Biochemist: The target's most distinctive feature here is a tryptophan on a strand, with greasy neighbours that a binder can cover. The protein is an Activator of Hsp90 ATPase homologue 1/2-like C-terminal domain-containing protein from Actinomycetes, and the binder is an 86-residue minibinder. Here are the two sequences.

Target: MDTQTGHSQTHATFVIERTYPATPERVWHALSDNDARDLWFSGEPEFNQTEKSHDFRVGGHGTEDGQWHGGPRSRYHSTYTDIVDLTRIVFTYDMWVDDRHMSTSLVTIALEPDGDATRLTYTEQGAHFDGLDDPAGREEGTKGLLDKLGASLAA

Starting binder: SLFFLFFSYIINNSTPEELKDFVLFFIKQLLKRLDDDGGGKAKADALIYIQQMIRTLKRYLENNDDEKNEVVRELIKILKKVEESL

The two are predicted to dock like this:
Amino acid sequence: MDTQTGHSQTHATFVIERTYPATPERVWHALSDNDARDLWFSGEPEFNQTEKSHDFRVGGHGTEDGQWHGGPRSRYHSTYTDIVDLTRIVFTYDMWVDDRHMSTSLVTIALEPDGDATRLTYTEQGAHFDGLDDPAGREEGTKGLLDKLGASLAA
Amino acid sequence: SLFFLFFSYIINNSTPEELKDFVLFFIKQLLKRLDDDGGGKAKADALIYIQQMIRTLKRYLENNDDEKNEVVRELIKILKKVEESL
């Protein structure tokens, strides 16, 4: 018996930095505009999406819900808590897998100009539940997500 | 793309056969998008997905010694061949 009730909590913080060859306005557009965001945050081939929404404002929510081919059902839900134009976005998000609460995170995205480019700093502070995943795996996956963001800026 | 946030879960919670089917289907879909689009965006996207799958599968091998390791090594070889073809 590894835990008293079979439940556990693991906490961690990670920071990822990327420099994108795009202006802060273009990077901000990719983070805030629903069509631009769909190019990197949504639309993978194995996901039978049942719900998607995104309301980019303080108190606004984001949702991505669906079924993975040959895999689990997943749900992502976010709430924006702070937005400073072209500078900072703060949101919380939860993830579920097959109706089990997998994690809750606080994310801070900061942008600053770097010549003609933009430096983006992504900081995530998460709580991961019941061994469903781990922070190192989340960090590795988030790097891939931010690489997709970068690729969407070239389009 | 929630794929990046869930792939580690999928690896850990699937049988060897389920994992192989998942990854091979994903590769097929990436290649189909590349054939349909043919542009630089589809290629860049495919490379990002493939490279992420390789990294995550390698991390699995670093942390695990179980029956799934043989399939994971096979999938890494397949993914590297696909990557080289792009």

How does the starting design use that tryptophan?

Structural biologist: It is W68. Binder helix 1 lays L2, F3 and F6 against it, and helix 2 adds F22. Around it, the target offers nonpolar Y76, M95, V97 and M102, acidic E44 and E46 in loops, and a helix carrying G141, G144 and K148. Everything we say about structure and binding is computed from models; no experiment has tested it.

Biochemist: Take the first mutant: S1->D, F4->L and Y49->F. In the binder's first loop, S1 pairs backbone to backbone with the target's W40 and F41 and hydrogen-bonds to E44. On helix 1, F4 packs on G141, G144, L145 and K148. On helix 3, Y49 packs on K148. Are these substitutions harmful or helpful?

Structural biologist: Harmful, apparently; predicted binding is worse, so the parent sequence stays. D1 gains a salt bridge with the target's K148 but sits near E44, which is also negative. L4 keeps only G141 and G144, while F49 still packs on K148. Repulsion at E44 may contribute, but the three changes can't be separated.

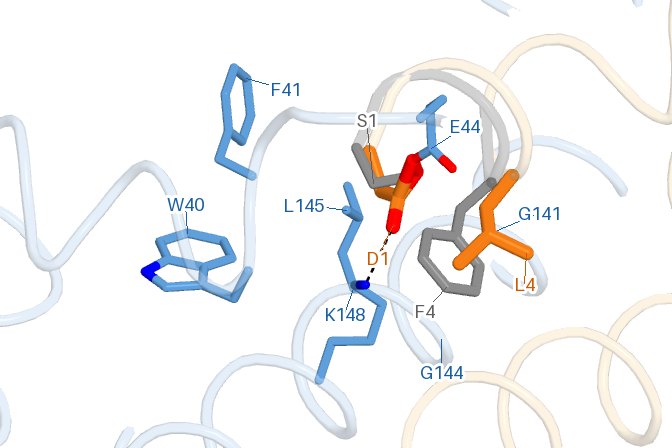
Binder substitutions S1->D and F4->L near target residues W40, E44, G141 and K148, with the old side chains gray, the new ones orange and the target's residues blue. Each close-up shows one of several predicted models, with close polar atoms joined by dashes; the discussion ignores those that don't recur across predictions.

Biochemist: Statement: R33->V would impair recognition of the target. R33, on helix 2, hydrogen-bonds to the backbone of the target's G43 and packs on P45. True?

Structural biologist: Not true; predicted recognition stays steady, and the parent sequence is kept. V33 has no lasting contact with the target, so the arginine's contacts probably contribute little here.

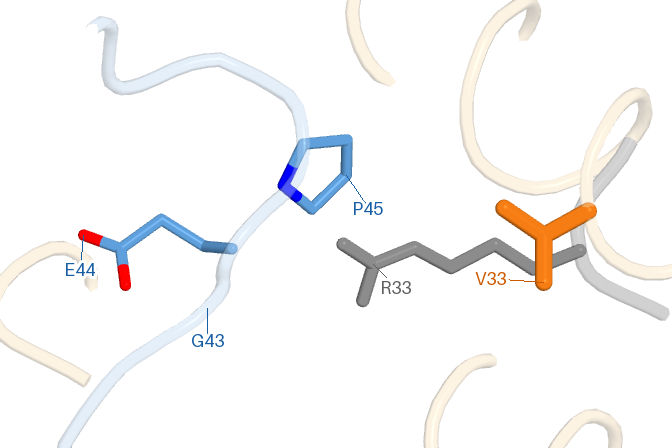
Binder substitution R33->V near target residues G43, E44 and P45.

Biochemist: Characterise the effect of F25->L, I48->M and R59->Q on binding. F25, on helix 2, packs on the target's E46 and H69. On helix 3, I48 packs on D147 and K148, while R59 forms a salt bridge with D134 and packs on A136.

Structural biologist: Unfavourable: binding is predicted to suffer, and the parent sequence stands. L25 keeps both its contacts, M48 adds the target's A151, and Q59 keeps A136 but loses the salt bridge. The contacts don't single out a cause.

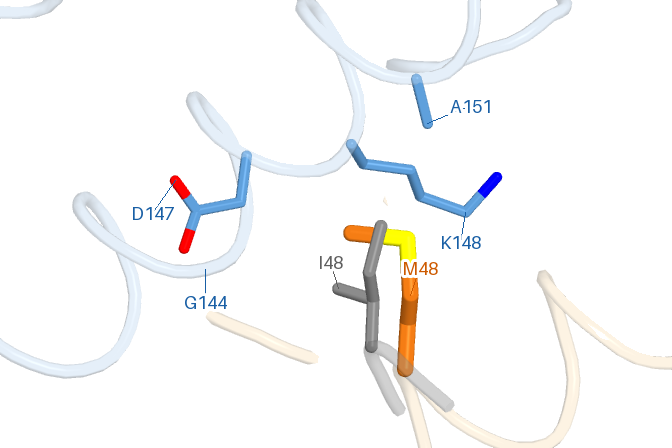
Binder substitution I48->M near target residues G144, D147, K148 and A151.

Biochemist: Does F25->E alone make this a weaker binder? The parent's F25 packs on the target's E46 and H69.

Structural biologist: No, predicted binding is about unchanged, and the parent sequence remains. E25 still packs on E46, despite the like charge, but loses H69. Why that repulsion costs nothing visible, the contacts don't say.

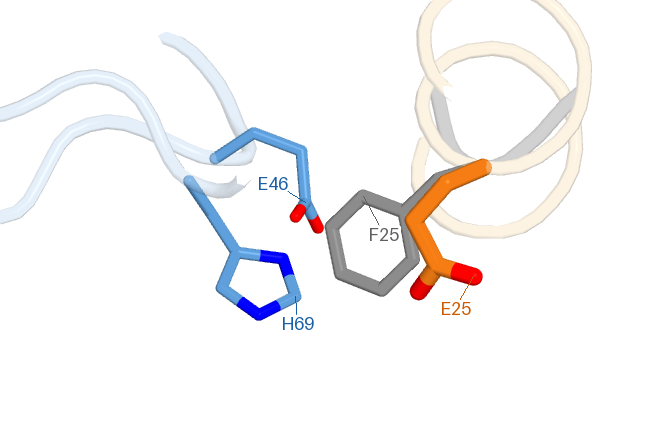
Binder substitution F25->E near target residues E46 and H69.

Biochemist: Evaluate how Y9->L, F22->L and L30->N together affect the binder compared with the parent sequence. Y9, on helix 1, packs on the target's P72, V97, M102 and L132. On helix 2, F22 packs on E46 and W68, and L30 on P45.

Structural biologist: The mutant probably matches the parent sequence, which is retained. L9 keeps V97 and M102 and picks up D133. L22 keeps E46 but exchanges W68 for H69, and N30 touches nothing steadily. Leucine is still nonpolar, which may be why the first two swaps are tolerated.

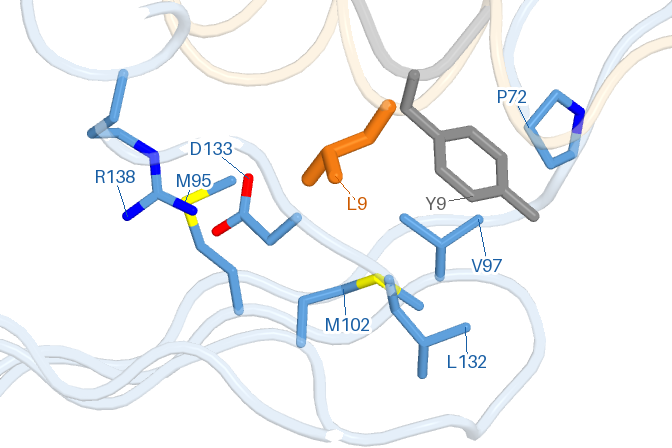
Binder substitution Y9->L near target residues P72, V97, M102, L132 and D133.

Biochemist: Next, F4->Y, F25->M and R33->Q. The parent's F4 packs on the target's G141, G144, L145 and K148, F25 on E46 and H69, and R33 on P45, with a hydrogen bond to the backbone of G43. Harmful or helpful?

Structural biologist: Harmful, apparently, by the model's estimate; the parent sequence stays. Y4 now packs on R138, G141, T142 and L145. M25 keeps its contacts, and Q33 only grazes P45. Nearby, the unchanged F6 loses M95, V97 and M102. That lost nonpolar packing probably hurts, though which substitution causes it is unclear.

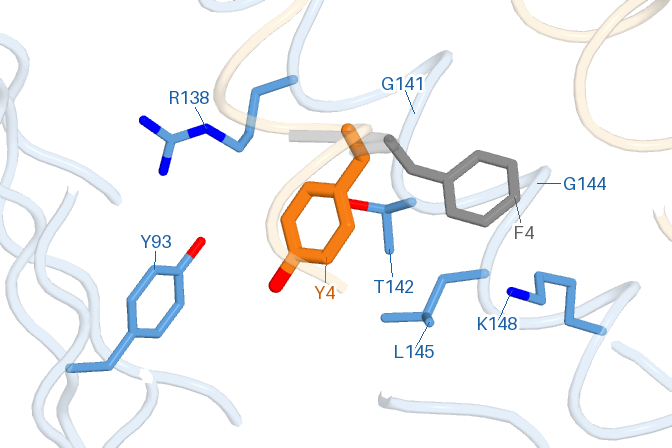
Binder substitution F4->Y near target residues R138, G141, T142, G144 and K148.

Biochemist: Statement: F22->H, L30->I and R33->E, all on helix 2, would impair recognition. F22 packs on the target's E46 and W68, L30 on P45, and R33 on P45 while hydrogen-bonding to G43's backbone. True?

Structural biologist: Not true; recognition is predicted to hold steady, with the parent sequence unchanged. H22 leaves W68, hydrogen-bonds to the backbone of H69 and packs on G70. I30 has no steady contact, and E33 has only a glancing one with P45. The new hydrogen bond may offset the packing lost on W68.

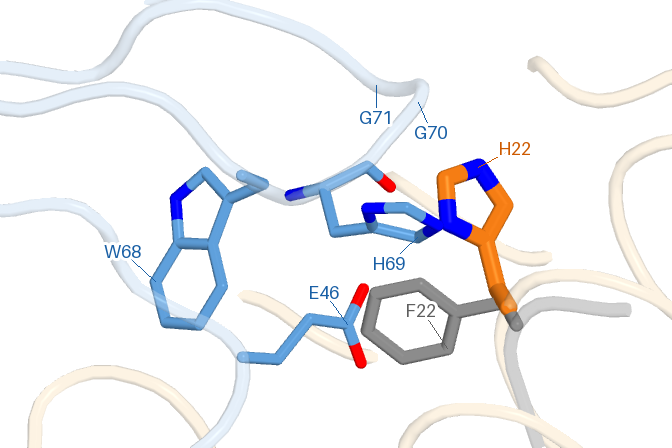
Binder substitution F22->H near target residues E46, W68, H69 and G70.

Biochemist: Characterise the effect of L2->F, F4->Y and F6->M, all on helix 1. L2 packs on the target's E64, W68 and Y76, and its backbone hydrogen-bonds to E44. F4 packs on G141, G144, L145 and K148. F6 fills a pocket of W68, S74, M95, V97 and M102.

Structural biologist: Unfavourable: predicted binding suffers, so the parent sequence stays. F2 loses E64 and W68 for F41 and M95, while keeping Y76. Y4 retains only G141 and G144, and M6 loses M95. Poorer coverage of W68 by residue 2 is one possible reason among several.

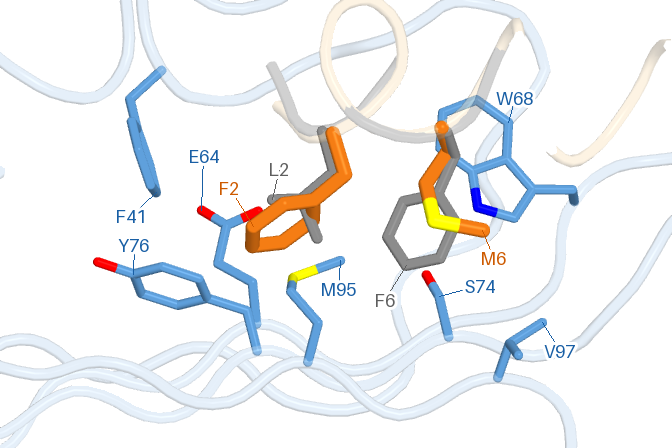
Binder substitutions L2->F and F6->M near target residues F41, E64, W68, Y76 and M95.

Biochemist: Does combining F3->Y, I48->F and R59->P make this a weaker binder? On helix 1, F3 packs on the target's W68 and its backbone hydrogen-bonds to E44. On helix 3, I48 packs on D147 and K148, and R59 packs on A136 and bridges to D134.

Structural biologist: Yes, far weaker by prediction; the parent sequence holds. Y3 keeps its earlier contacts and adds packing on E44. F48 keeps D147 only, and P59 touches nothing steadily. Proline tends to disrupt helices, so P59 is a plausible culprit, but it isn't isolated here.

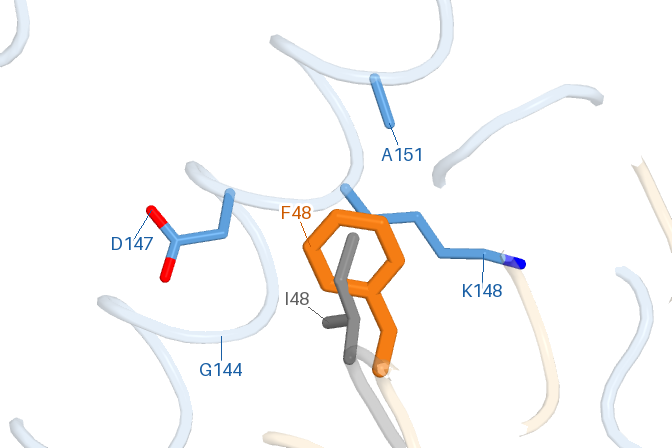
Binder substitution I48->F near target residues G144, D147, K148 and A151.

Biochemist: Evaluate L2->M, S8->R and F26->K against the parent sequence. On helix 1, L2 packs on the target's E64, W68 and Y76, with a backbone hydrogen bond to E44, while S8 has no steady contact. On helix 2, F26 packs on P45 and E46, and its backbone hydrogen-bonds to E46.

Structural biologist: The mutant probably outperforms it and becomes the new parent sequence, carrying M2, R8 and K26. M2 keeps its packing and adds F41 and M95. R8 forms a salt bridge with D134 and packs on G137, and K26 forms one with E46. Pairing positive side chains with acidic target residues likely helps, but the shares can't be divided.

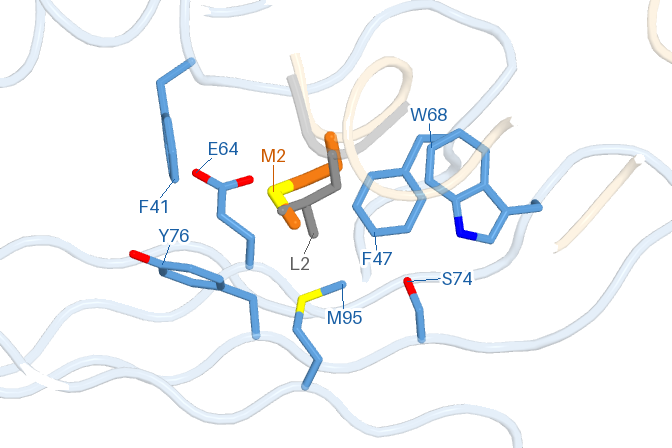
Binder substitution L2->M near target residues F41, E64, W68, Y76 and M95.

Biochemist: From that parent, try S1->E, R8->Q and Y9->H. S1 pairs through its backbone with the target's W40 and F41. R8 bridges to D134 and packs on G137. Y9 packs on P72, V97, M102 and L132 and hydrogen-bonds to R100. Harmful or helpful?

Structural biologist: Harmful, apparently; the predictions rank it lower, and the parent sequence stays. E1 keeps backbone pairing only with W40 and sits near E44, a like charge. Q8 packs on D133 without a salt bridge. H9 loses P72 and R100 but hydrogen-bonds to L132's backbone. Lost charge pairing at residue 8 may contribute, but so may the other changes.

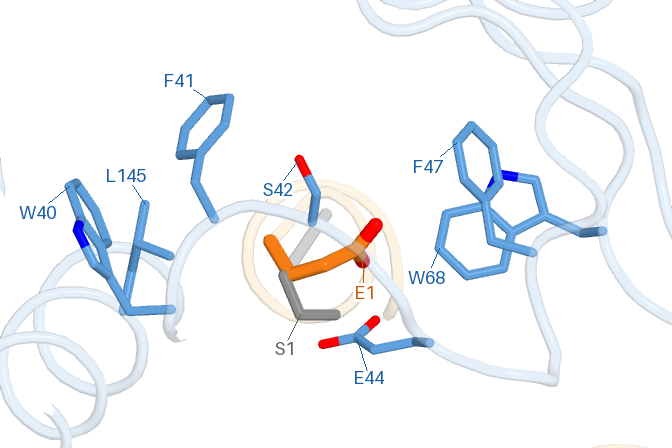
Binder substitution S1->E near target residues W40, F41, S42 and E44.

Biochemist: Statement: D45->F would impair recognition. D45, on helix 3, packs on the target's K148 and forms a salt bridge with it. True?

Structural biologist: Not true; recognition is predicted to improve, and F45 joins the parent sequence. The salt bridge goes, but F45 packs on K148, A151 and S152. As this is a single substitution, the gain belongs to it, probably because the larger nonpolar ring covers more of the target's helix.

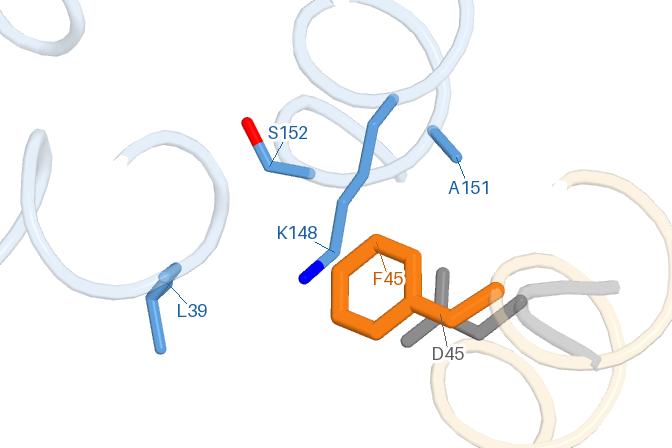
Binder substitution D45->F near target residues L39, K148, A151 and S152.

Biochemist: Characterise the effect of M2->I. M2, on helix 1, now packs on the target's F41, F47, E64, W68 and Y76.

Structural biologist: Neutral: predicted binding is essentially unaltered, and the parent sequence keeps M2. I2 loses Y76 but holds the other four and pairs backbone to backbone with F41. Both side chains are nonpolar, which probably explains the tie.

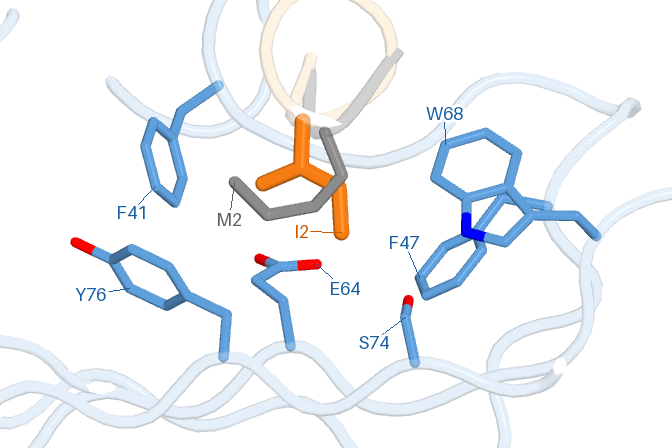
Binder substitution M2->I near target residues F41, F47, E64, W68 and Y76.

Biochemist: Does the trio F3->L, F4->Y and Y49->D make this a weaker binder? On helix 1, F3 packs on the target's E46 and W68, and F4 on G141, G144, L145 and K148. On helix 3, Y49 packs on and hydrogen-bonds to both E44 and K148.

Structural biologist: Yes, weaker by prediction, so the parent sequence stays. The binder shifts on the target. L3 only grazes E44 and W68, and Y4 is left with G137 and G141. D49 bridges to K148 but lies near E44, a like charge. Lost aromatic packing is a likely factor, though the three can't be untangled.

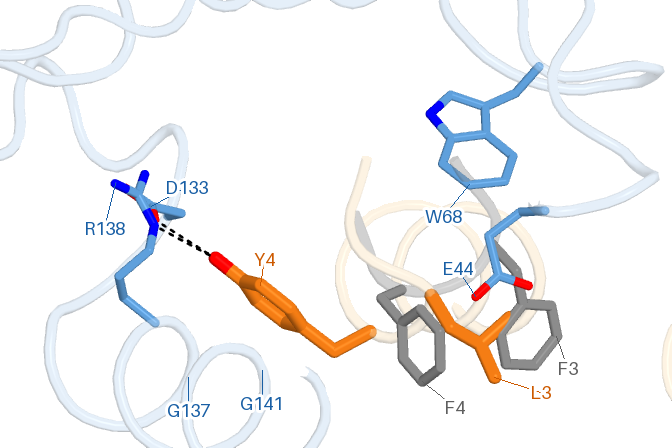
Binder substitutions F3->L and F4->Y, with the old binder laid onto the new pose, near target residues E44, W68, G137 and G141.

Biochemist: Evaluate L5->D, F6->Y and G40->E against the parent sequence. On helix 1, L5 packs on the target's M95, and F6 on W68, S74, M95, V97 and M102. G40, on helix 3, has no steady contact.

Structural biologist: The mutant probably underperforms the parent sequence, which is kept. The pose shifts again. D5 contacts nothing steadily, and neither does E40. Y6 leaves most of its pocket for E46, W68 and H69, with a hydrogen bond to H69's backbone. A charged D5 beside a nonpolar patch probably fits poorly, but its share is unknown.

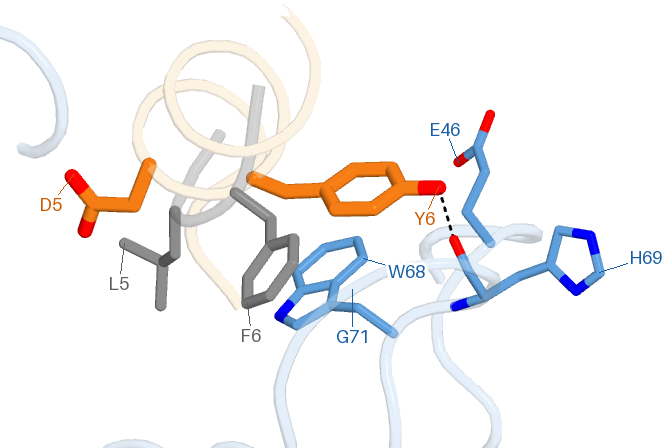
Binder substitutions L5->D and F6->Y, with the old binder laid onto the new pose, near target residues E46, W68, H69 and G71.

Biochemist: Is K41->R harmful or helpful? K41, on helix 3, packs on the target's S152 and hydrogen-bonds to its backbone.

Structural biologist: Neither, apparently; the prediction is about level, and K41 stays in the parent sequence. R41 hydrogen-bonds to the backbone of A154 instead. One positive side chain seems able to stand in for the other.

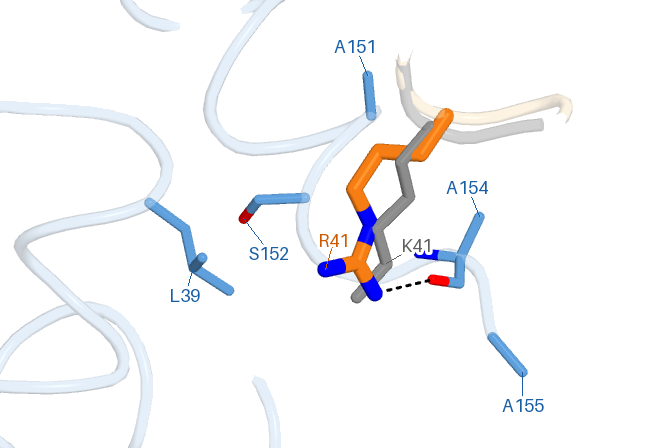
Binder substitution K41->R near target residues A151, S152 and A154.

Biochemist: Statement: I48->V would impair recognition. In the current parent, I48 on helix 3 packs on the target's D147. True?

Structural biologist: Not true; predicted recognition stays steady, and the parent sequence keeps I48. V48 packs on D147 and also K148. The two side chains are similar in size and polarity, so a tie is unsurprising.

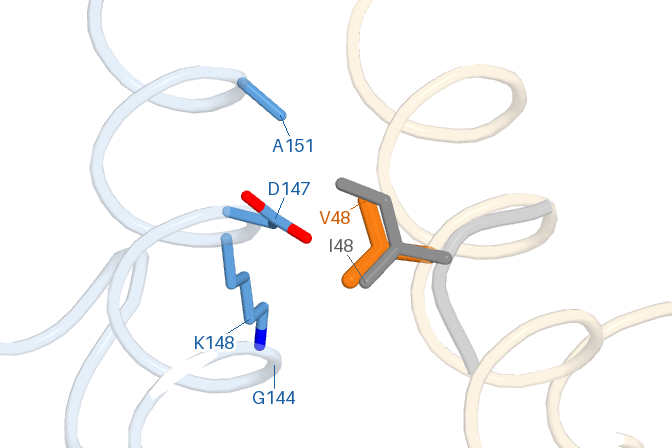
Binder substitution I48->V near target residues D147 and K148.

Biochemist: Characterise the effect of R59->K. R59, on helix 3, forms a salt bridge with the target's E140.

Structural biologist: Neutral: binding is predicted to be about the same, and R59 stays. K59 makes no steady contact, so that salt bridge probably adds little.

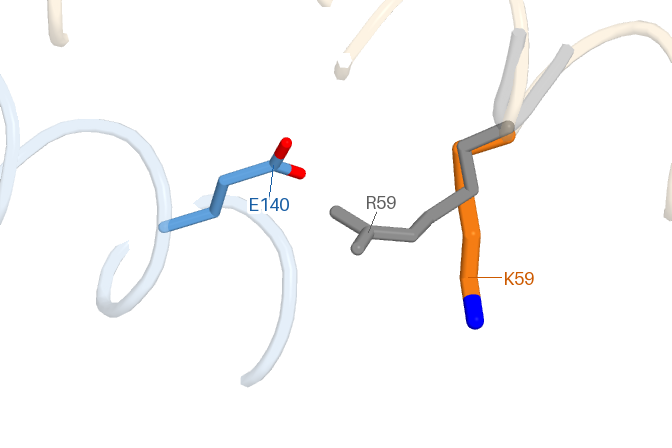
Binder substitution R59->K near target residue E140.

Biochemist: Which sequence comes out on top?

Structural biologist: The parent sequence carrying M2, R8, K26 and F45, predicted to be far better than the start.

Final binder: SMFFLFFRYIINNSTPEELKDFVLFKIKQLLKRLDDDGGGKAKAFALIYIQQMIRTLKRYLENNDDEKNEVVRELIKILKKVEESL

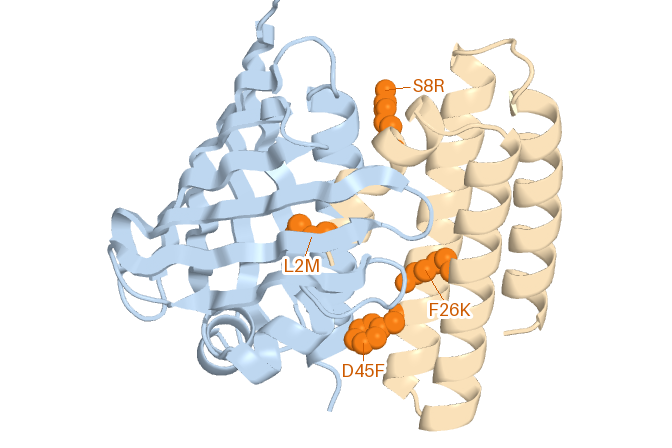
The whole final complex, with the target pale blue, the binder pale orange and the side chains that differ from the start shown as orange spheres.

Biochemist: So what does this target want from a binder?

Structural biologist: The predictions favor a nonpolar face on helix 1. Residue 2 suits methionine or isoleucine against the target's F41 and W68. F3, F4 and F6 are best kept: every mutant that changes them ranks lower, though always with other substitutions. L5 also seems better left nonpolar.

On helix 3, a large nonpolar residue at 45, covering K148, A151 and S152, is the clearest single gain. Positive side chains at 8 and 26, facing D134 and E46, arrive with an improvement but are never tested alone.

Positions 25, 33, 41, 48 and 59 each tolerate at least one single substitution, so they are places to adjust other properties. What to avoid, with less certainty, is an acidic residue at position 1 or 49, near E44, and proline at 59.